# Reading a nanobody interface, one mutant at a time

The starting design was a 124-residue nanobody set against a helix and the neighbouring strands of its target, a DUF1488 domain-containing protein.

Target sequence: MDVATLYEAARNAGLLTAVTVAGTTVQCAFRAPDETVLDGFALSRDYQIDYPASWLTLAVGDTVEVAGNTFQVRDVRAIGDGTERRASLTQL

Starting nanobody: QVQLVESGGGLVQPGGSLRLSCAASGFTFRKYTMNWVRQPPGKGLEWVSAINGDGSTTYYADSVEGRFTIIRDNDKKMVYLQMTSLKTEDTAVYYCARVDAFTLIRLLRGGPPEGQGTQVTVSS

The two are predicted to dock like this:
């Protein structure tokens, strides 16, 4: 099953979040940072979106809107066989 | 100790009906979209249906739309799948799942479901 088909299932299940970049809206898997405290350590992680490479192209420095907030792309990496992307976001 | 316990499966003829149940415990049930996924014999998992936390929005795979109805009872922490007009292609182990987008995608790639599932067999 290809990556786009997996993301279509998540979209059809109402689990994806609209991401707007340069006036275009694409549904992506969006995660806010989990705050994890491990006995005197605080983990701070960026916001994250995952998406099929065929649905969206992002570059470091791009500005995106998600859930009424504005973010800047800090990193984009390919995951799996390269057909899926993960972008780390910093809230502006 | 999240627990999801599926029940209500069985053997039924084509055109028949079944109602599956899922008892949930160990988490704040009303906060999560609940899903049914199924695994046909010798195949991977496929998504069937979803219902949002307050039950106001339901979603169905094209293959089951019009035949299956997902229902939740937040007071009893139950999810149901009312299946009608069953076909042989509906034969599968059915699992309920508490997932977000990331975990649903991982599950459909072949991750293990949380529950034991309930077998539905549609055979003439």
């Amino acid at each position: 099953m290809d990556v786009a088909t997996l993301y279509e299932a998540a979209r059809n299940a109402g689990l994806l979040t609209a991401v707007t970049v340069a006036g275009t809206t694409v549904q992506c898997a969006f995660r806010a940072p989990d705050e994890t405290v491990l006995d005197g350590f605080a983990l701070s992680r960026d916001y994250q979106i995952d998406y099929p490479a065929s649905w969206l192209t992002l570059a470091v420095g791009d500005t995106v809107e998600v859930a009424g907030n504005t973010f800047q792309v800090r990193d984009v990496r390919a995951i799996g066989d390269g057909t899926e992307r993960r972008a780390s976001l910093t809230q502006l | 100790q999240v627990q999801l316990v599926e029940s209500g499966g069985g053997l039924v003829q084509p055109g028949g009906s079944l109602r599956l149940s899922c008892a949930a415990s160990g988490f704040t049930f009303r906060k999560y979209t609940m899903n049914w996924v199924r695994q046909p014999p010798g195949k991977g998992l496929e998504w069937v249906s979803a219902i949002n936390g307050d039950g106001s929005t339901t979603y169905y795979a094209d293959s089951v739309e019009g035949r299956f109805t997902i229902i939740r009872d937040n007071d009893k922490k139950m999810v149901y799948l009312q299946m009608t007009s069953l076909k042989t292609e509906d034969t599968a182990v059915y699992y309920c799942a508490r997932v977000d987008a990331f975990t649903l995608i991982r599950l459909l790639r072949g991750g293990p479901p949380e529950g034991q599932g309930t077998q539905v067999t549609v055979s003439s």

Residues are numbered sequentially along each chain, without an antibody numbering scheme. No experiment stands behind the structures or binding outcomes here; all are computed predictions.

The binder's third variable loop, CDR3, supplied much of the interface. Its L104 and I105 covered a hydrophobic patch formed by target L6, Y7 and A10 on the helix and L15 just beyond it. Binder A101 sat against target L15 and A29, while binder F102 lay across target strand residues A29, F30, R31 and D50. Binder R109 touched target L6 and formed a salt bridge with E84. Outside CDR3, the binder's T33, W47, A50 and Y59 gathered around the end of the target helix, from N12 to L15.

Each mutant was made from the best design so far, the incumbent, and compared with it. All substitutions were in the binder.

Mutant 1. G to E at position 53 came with F to H at position 102. The glycine had no lasting contact, and the phenylalanine lay on the target's strands. The pair was predicted to bind more tightly than the start and became the incumbent. E53 found no partner, but H102 stayed against target A29 and R31 and hydrogen-bonded to R31 and D50. Elsewhere, binder Y32 met target L38, and binder T103 and R106 reached target D39, the arginine through a salt bridge. The new polar contacts may have helped, though neither substitution was tested alone.

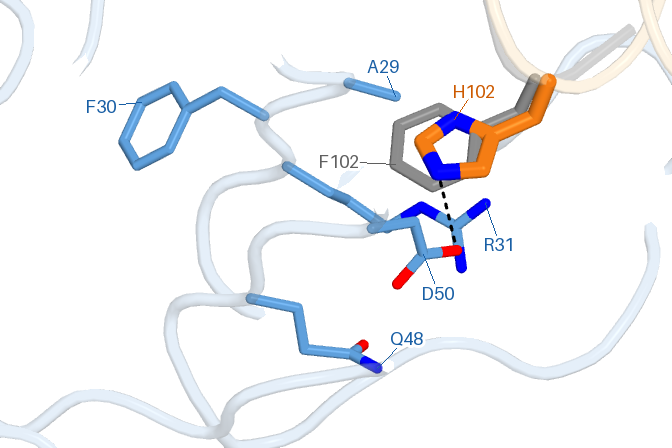
F to H at position 102 near target A29, F30, R31, Q48 and D50, with the old side chain gray, the new one orange and target residues blue. The close-ups each come from a single predicted structure, whose polar contacts are dashed; the text follows the consensus of the predictions, so the two can differ.

Mutant 2. Y to N at position 59 was paired with D to I at position 100. The tyrosine had rested on target N12, A13 and G14, and the aspartate on target L38. With both in the sequence, predicted affinity was far lower. No reliable binding arrangement emerged. Taking a broad ring off the end of the helix could have been costly, as could making position 100 hydrophobic.

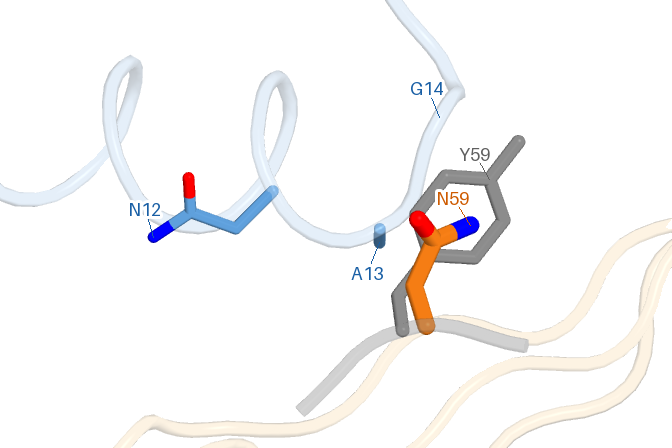
Y to N at position 59, beside target N12, A13 and G14.

Mutant 3. L to Y at position 108 accompanied R to I at position 109. The leucine had only grazed target L6 and A9, whereas the arginine had engaged target L6 and E84. Binding was expected to fall sharply relative to the incumbent, and the nanobody could not be placed with confidence. Isoleucine cannot form a salt bridge, which offered one explanation, although the bulkier tyrosine may also have mattered.

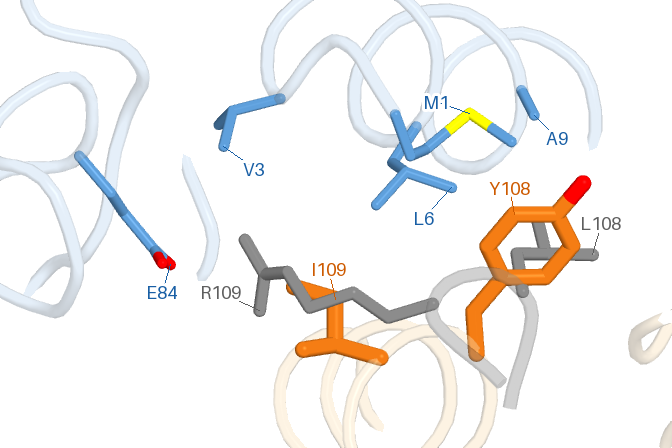
L to Y at position 108 and R to I at position 109, with target M1, V3, L6, A9 and E84.

Mutant 4. K to M at position 31 and T to D at position 57 changed two residues with no steady hold on the target. Predicted affinity was badly compromised. Neither new side chain made contact, and binder R106 lost its salt bridge to target D39. Both substitutions made the binder more negative, perhaps unhelpfully for an acidic target, but the local contacts did not explain so large a drop.

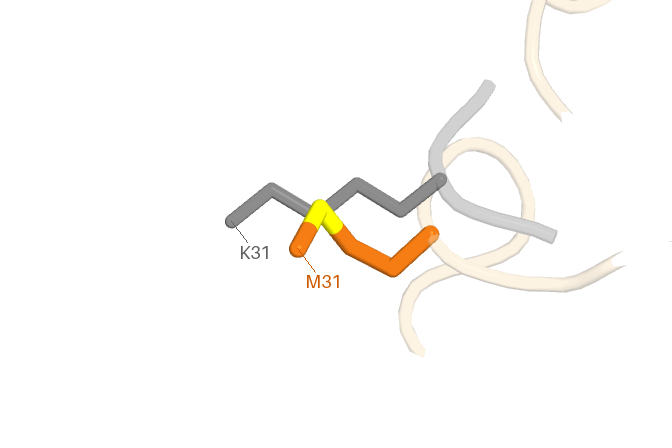
K to M at position 31, with no target residue near enough to draw.

Mutant 5. R to Y at position 109 was the sole substitution, replacing the arginine that touched target L6 and paired with E84. Modelled with the target, this mutant seemed a much weaker binder. The tyrosine kept the L6 contact but lost the salt bridge, and binder T103 and R106 both let go of target D39. Packing alone was apparently insufficient here, pointing to a need for the positive charge.

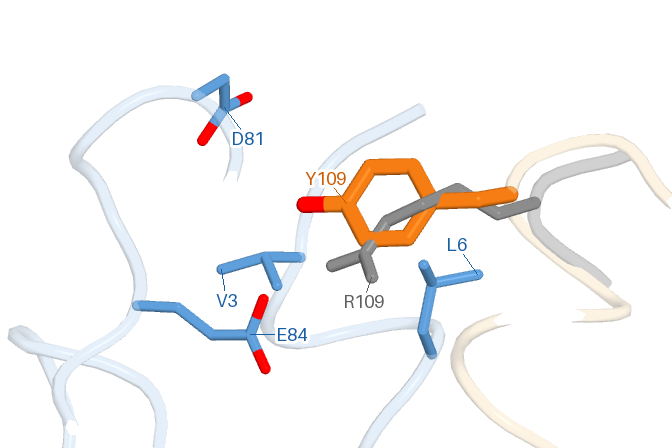
R to Y at position 109, among target V3, L6, D81 and E84.

Mutant 6. H to Y at position 102 was combined with T to F at position 103. The histidine had touched target A29 and hydrogen-bonded to R31 and D50, while the threonine had leaned on target L38 and D39. Relative to the incumbent, the pair greatly weakened the predicted association. The modelled complex was too uncertain to read. Two adjacent large rings may have been more than this surface could accommodate.

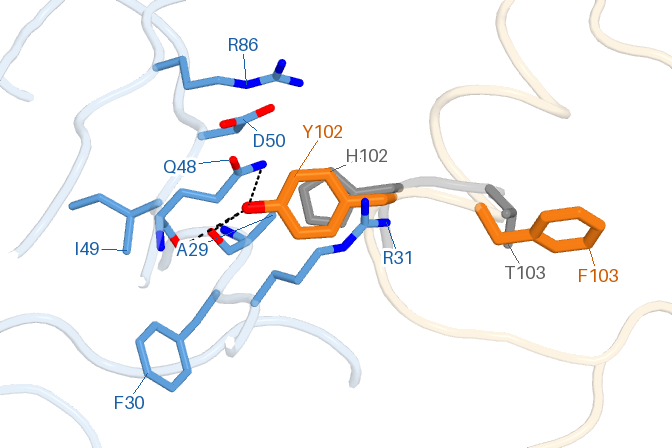
H to Y at position 102 and T to F at position 103, with target residues including A29, F30, R31 and D50.

Mutant 7. R to K at position 98 joined H to Y at position 102. The arginine had touched target L38, and the histidine target A29, R31 and D50. Predicted binding was about on par with the incumbent, which stayed. K98 made no steady contact, while Y102 lay across target A29, F30, R31 and D50 and hydrogen-bonded to the A29 backbone. Binder Y32, T103 and R106 lost their contacts with target L38 and D39, so gains and losses may have cancelled. Tyrosine evidently could fit, casting suspicion on F103 in mutant 6.

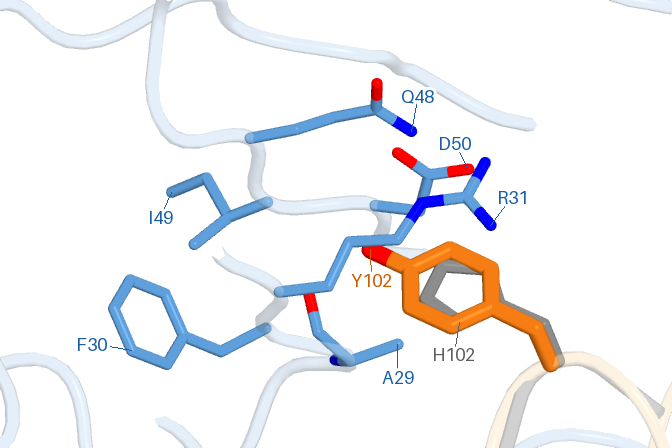
H to Y at position 102, against target A29, F30, R31, Q48, I49 and D50.

Mutant 8. A to H at position 101 came with R to W at position 109. The alanine had nestled against target L15 and A29, and the arginine against target L6 and E84. Once both were in place, computed affinity was far lower, with no dependable pose. Crowding at position 101 and the missing charge at 109 were both plausible causes.

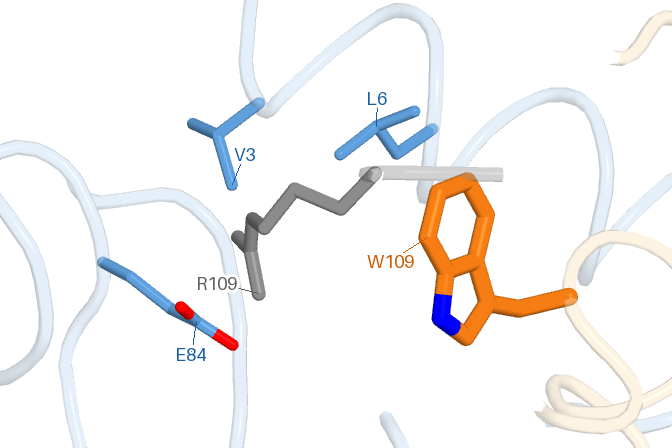
R to W at position 109, overlaid on the incumbent's pose near target V3, L6 and E84.

Mutant 9. A to W at position 101 changed only the alanine lying against target L15 and A29. Binding was expected to decrease steeply from the incumbent's level. The nanobody found no convincing placement, probably because a space suited to a methyl group could not take an indole ring.

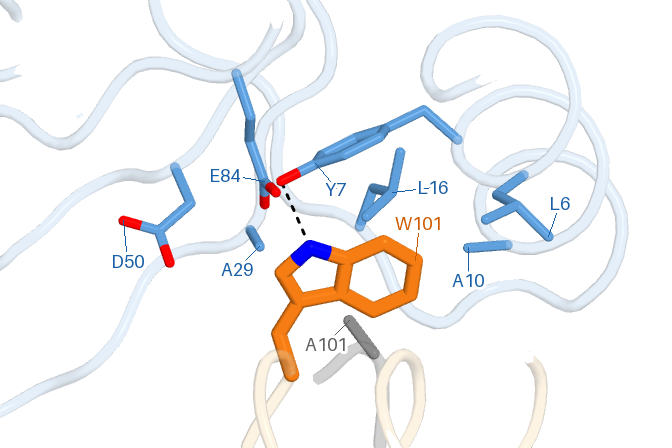
A to W at position 101, with target L6, Y7, A10, L16, A29, D50 and E84.

Mutant 10. R to T at position 106 and R to H at position 109 replaced the arginines paired with target D39 and E84, respectively. Affinity was predicted to be severely compromised. T106 had no stable contact, H109 kept only target L6, and binder T103 slipped off target D39. Losing both salt bridges was the likely cause, since histidine is shorter than arginine and mostly neutral.

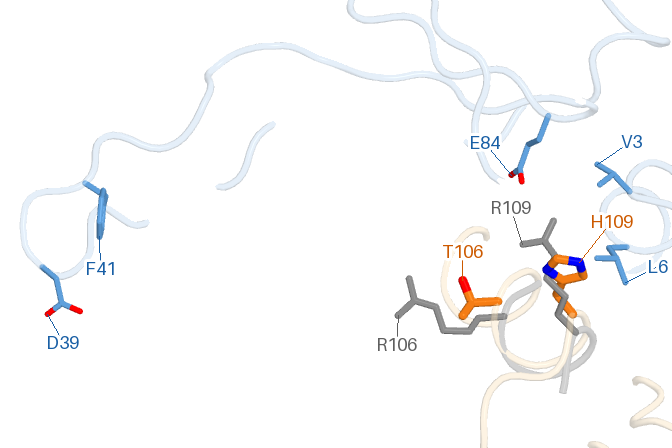
R to T at position 106 and R to H at position 109, with target V3, L6, D39, F41 and E84.

Mutant 11. V to W at position 99 accompanied L to F at position 104. The valine had brushed target L15 and L38, and the leucine had covered target A10 and L15. In the modelled complex, the mutant appeared to be a weaker binder. W99 reached target A13 and L15, and F104 touched target A9, A10 and L15, but the nanobody shifted. Its T28 gained hydrogen bonds to target D34, while its Y32, T33 and W47 lost target L38, L15 and N12, respectively. Binder R98 also approached the like-charged target R31. The larger rings seemingly won their contacts at the expense of the surrounding fit.

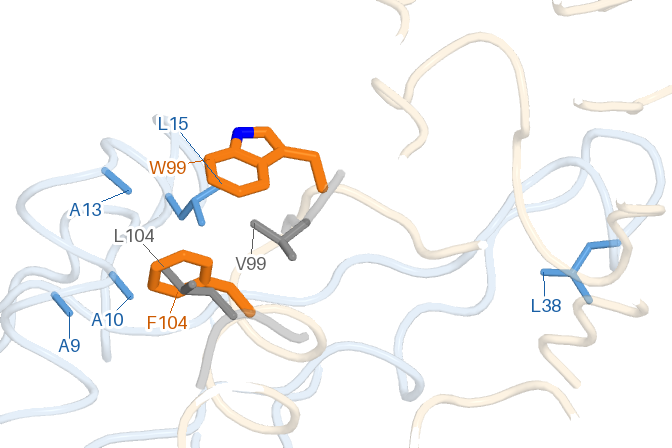
V to W at position 99 and L to F at position 104, with target A9, A10, A13, L15 and L38.

Mutant 12. D to N at position 100 exchanged an acid resting on target L38 for its amide. This strengthened the predicted association, and the mutant became the incumbent. N100 only skimmed target L15, and binder R106 lost its salt bridge to target D39, so the contacts did not account for the gain. Removing a charge from beside hydrophobic residues may have lowered the cost of shedding water.

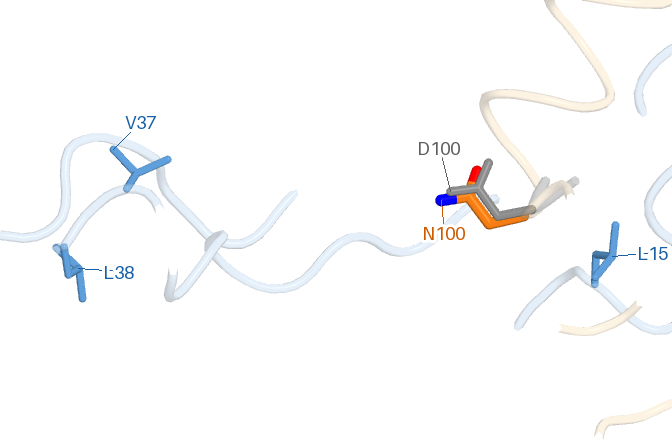
D to N at position 100, near target L15, V37 and L38.

Mutant 13. I to L at position 105 was paired with R to L at position 109. The isoleucine had sat on target L6, Y7 and A10, and the arginine had spanned target L6 and E84. The prediction was for much looser binding than the incumbent's, without a trustworthy pose. Losing the arginine could have been enough, leaving the effect of leucine at 105 unknown.

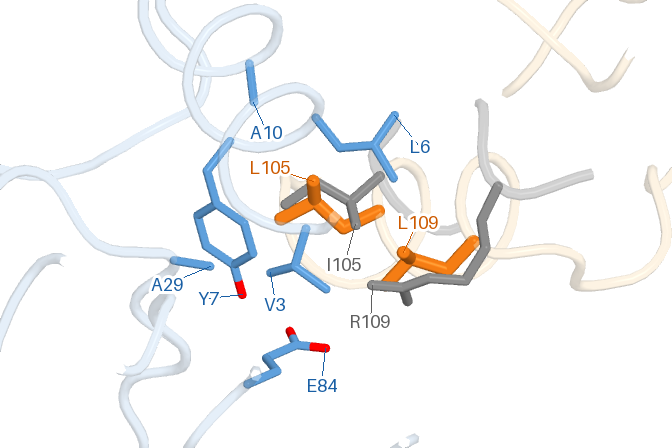
I to L at position 105 and R to L at position 109, with target V3, L6, Y7, A10, A29 and E84.

Mutant 14. N to M at position 100 replaced the asparagine that lightly touched target L15. With methionine in the sequence, predicted affinity was far lower, and the binding geometry was unresolved. Together with the isoleucine in mutant 2, this suggested that removing the charge was not sufficient. The position seemed to prefer a compact polar residue, perhaps to maintain the shape of CDR3.

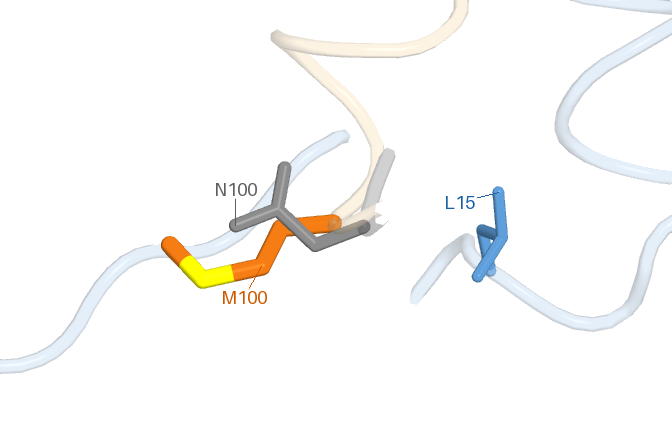
N to M at position 100, beside target L15.

Mutant 15. N to Y at position 35 altered a residue in glancing contact with target A13. Binding was expected to drop far below the incumbent's. The tyrosine made no lasting target contact, so the interface offered little explanation. Position 35 usually lies near the base of CDR3, where a large ring might have disturbed the nanobody's own packing.

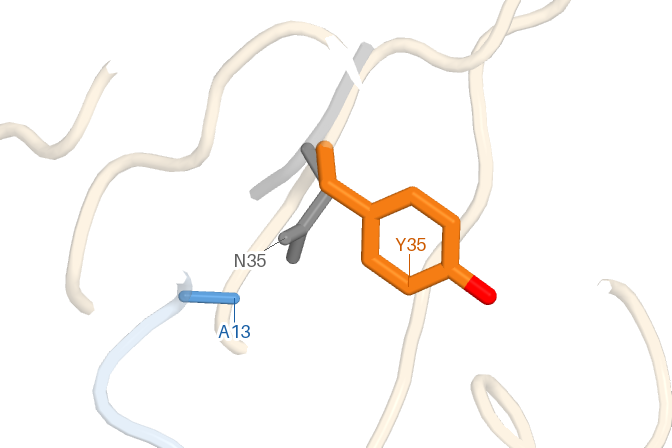
N to Y at position 35, beside target A13.

Mutant 16. T to E at position 57 changed a residue with no regular target partner. Predicted affinity was essentially unaltered, and the incumbent stayed. The glutamate made no steady contact either. This tolerance of an acid hinted that position 31 mattered more in mutant 4, although aspartate and glutamate need not behave alike.

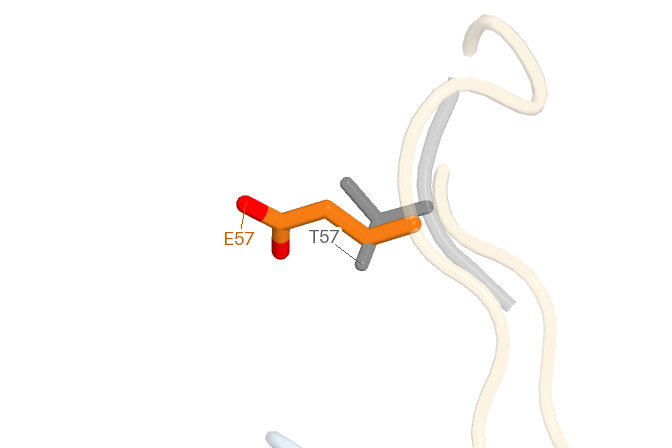
T to E at position 57, with no target residue close enough to show.

Mutant 17. Y to L at position 59 came with R to N at position 109. The tyrosine had covered target N12, A13 and G14, and the arginine had held target L6 and E84. Modelled in complex, the mutant looked a far weaker binder and had no well-defined placement. Two separate contact patches were probably disturbed, though their shares could not be separated.

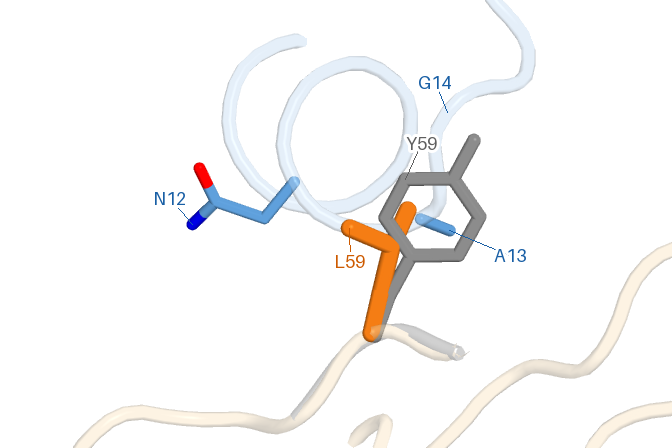
Y to L at position 59, overlaid on the incumbent's pose beside target N12, A13 and G14.

Mutant 18. L to V at position 104 shortened the side chain lying on target A10 and L15. Relative to the incumbent, it greatly weakened the computed association, leaving no pose worth interpreting. Valine branches closer to the backbone than leucine, so it may have fallen short of the patch or distorted the loop.

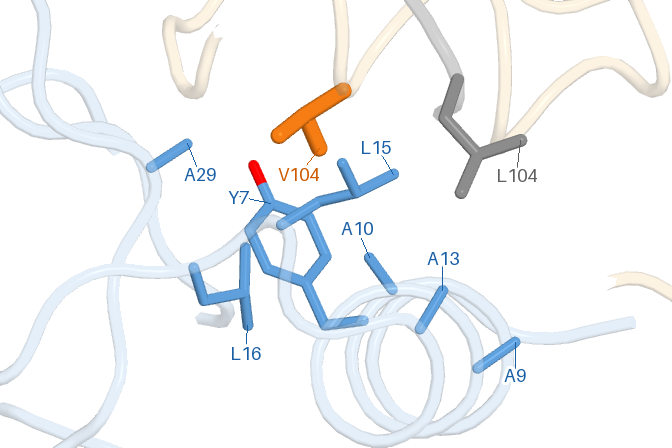
L to V at position 104, with target residues including Y7, A10, A13 and L15.

Mutant 19. T to Q at position 33 was combined with H to F at position 102. The threonine had touched target L15, while the histidine had lain on target A29, R31 and D50, hydrogen-bonding to D50. The mutant was predicted to bind more tightly and became the incumbent. Q33 kept target L15 and added a hydrogen bond to the backbone of target A13. F102 gave up the histidine's hydrogen bond but regained target F30. Glutamine's reach and phenylalanine's broader face could each have helped, but neither was isolated.

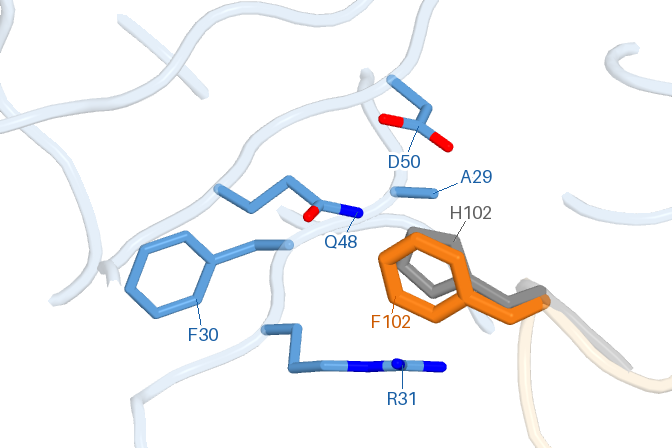
H to F at position 102, against target A29, F30, R31, Q48 and D50.

The best design overall was mutant 19: QVQLVESGGGLVQPGGSLRLSCAASGFTFRKYQMNWVRQPPGKGLEWVSAINEDGSTTYYADSVEGRFTIIRDNDKKMVYLQMTSLKTEDTAVYYCARVNAFTLIRLLRGGPPEGQGTQVTVSS

It carried T to Q at position 33, G to E at position 53 and D to N at position 100, with position 102 back at phenylalanine. Its interface was modelled with confidence, and its predicted binding was far better than the start's.

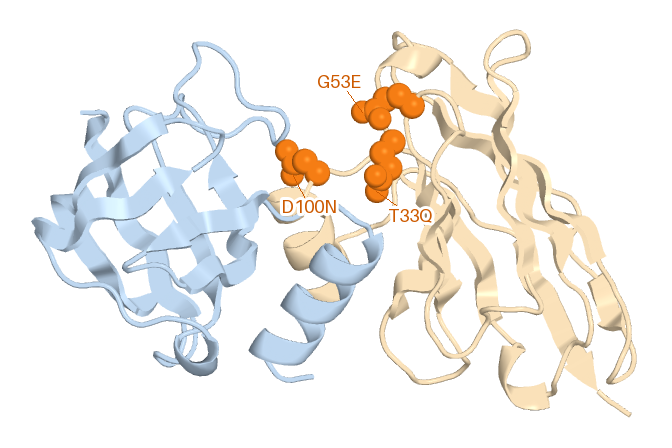
The final complex, with the target pale blue, the binder pale orange and the side chains that differ from the start as orange spheres.

Against this target, the predictions favored a closely fitted hydrophobic core: a small A101, a leucine at 104, and I105 on the target helix. Binder position 102 presented a ring to the target's strands, with phenylalanine, histidine and tyrosine each appearing in competitive designs. Beside that core, they favored binder R109 paired with target E84, and every mutant lacking that arginine fared far worse. The salt bridge from binder R106 to target D39 seemed dispensable, as that arginine finished against target F41 instead.

The predictions also favored a compact, neutral, polar residue at binder position 100. The best design held the end of the target helix with its W47 and Y59 rings and a hydrogen bond from Q33. The changes to avoid were large rings at binder positions 35, 101 and probably 103, hydrophobic side chains at 100, a shorter one at 104, added bulk at 99 and 104 together, and loss of the positive charge at 109.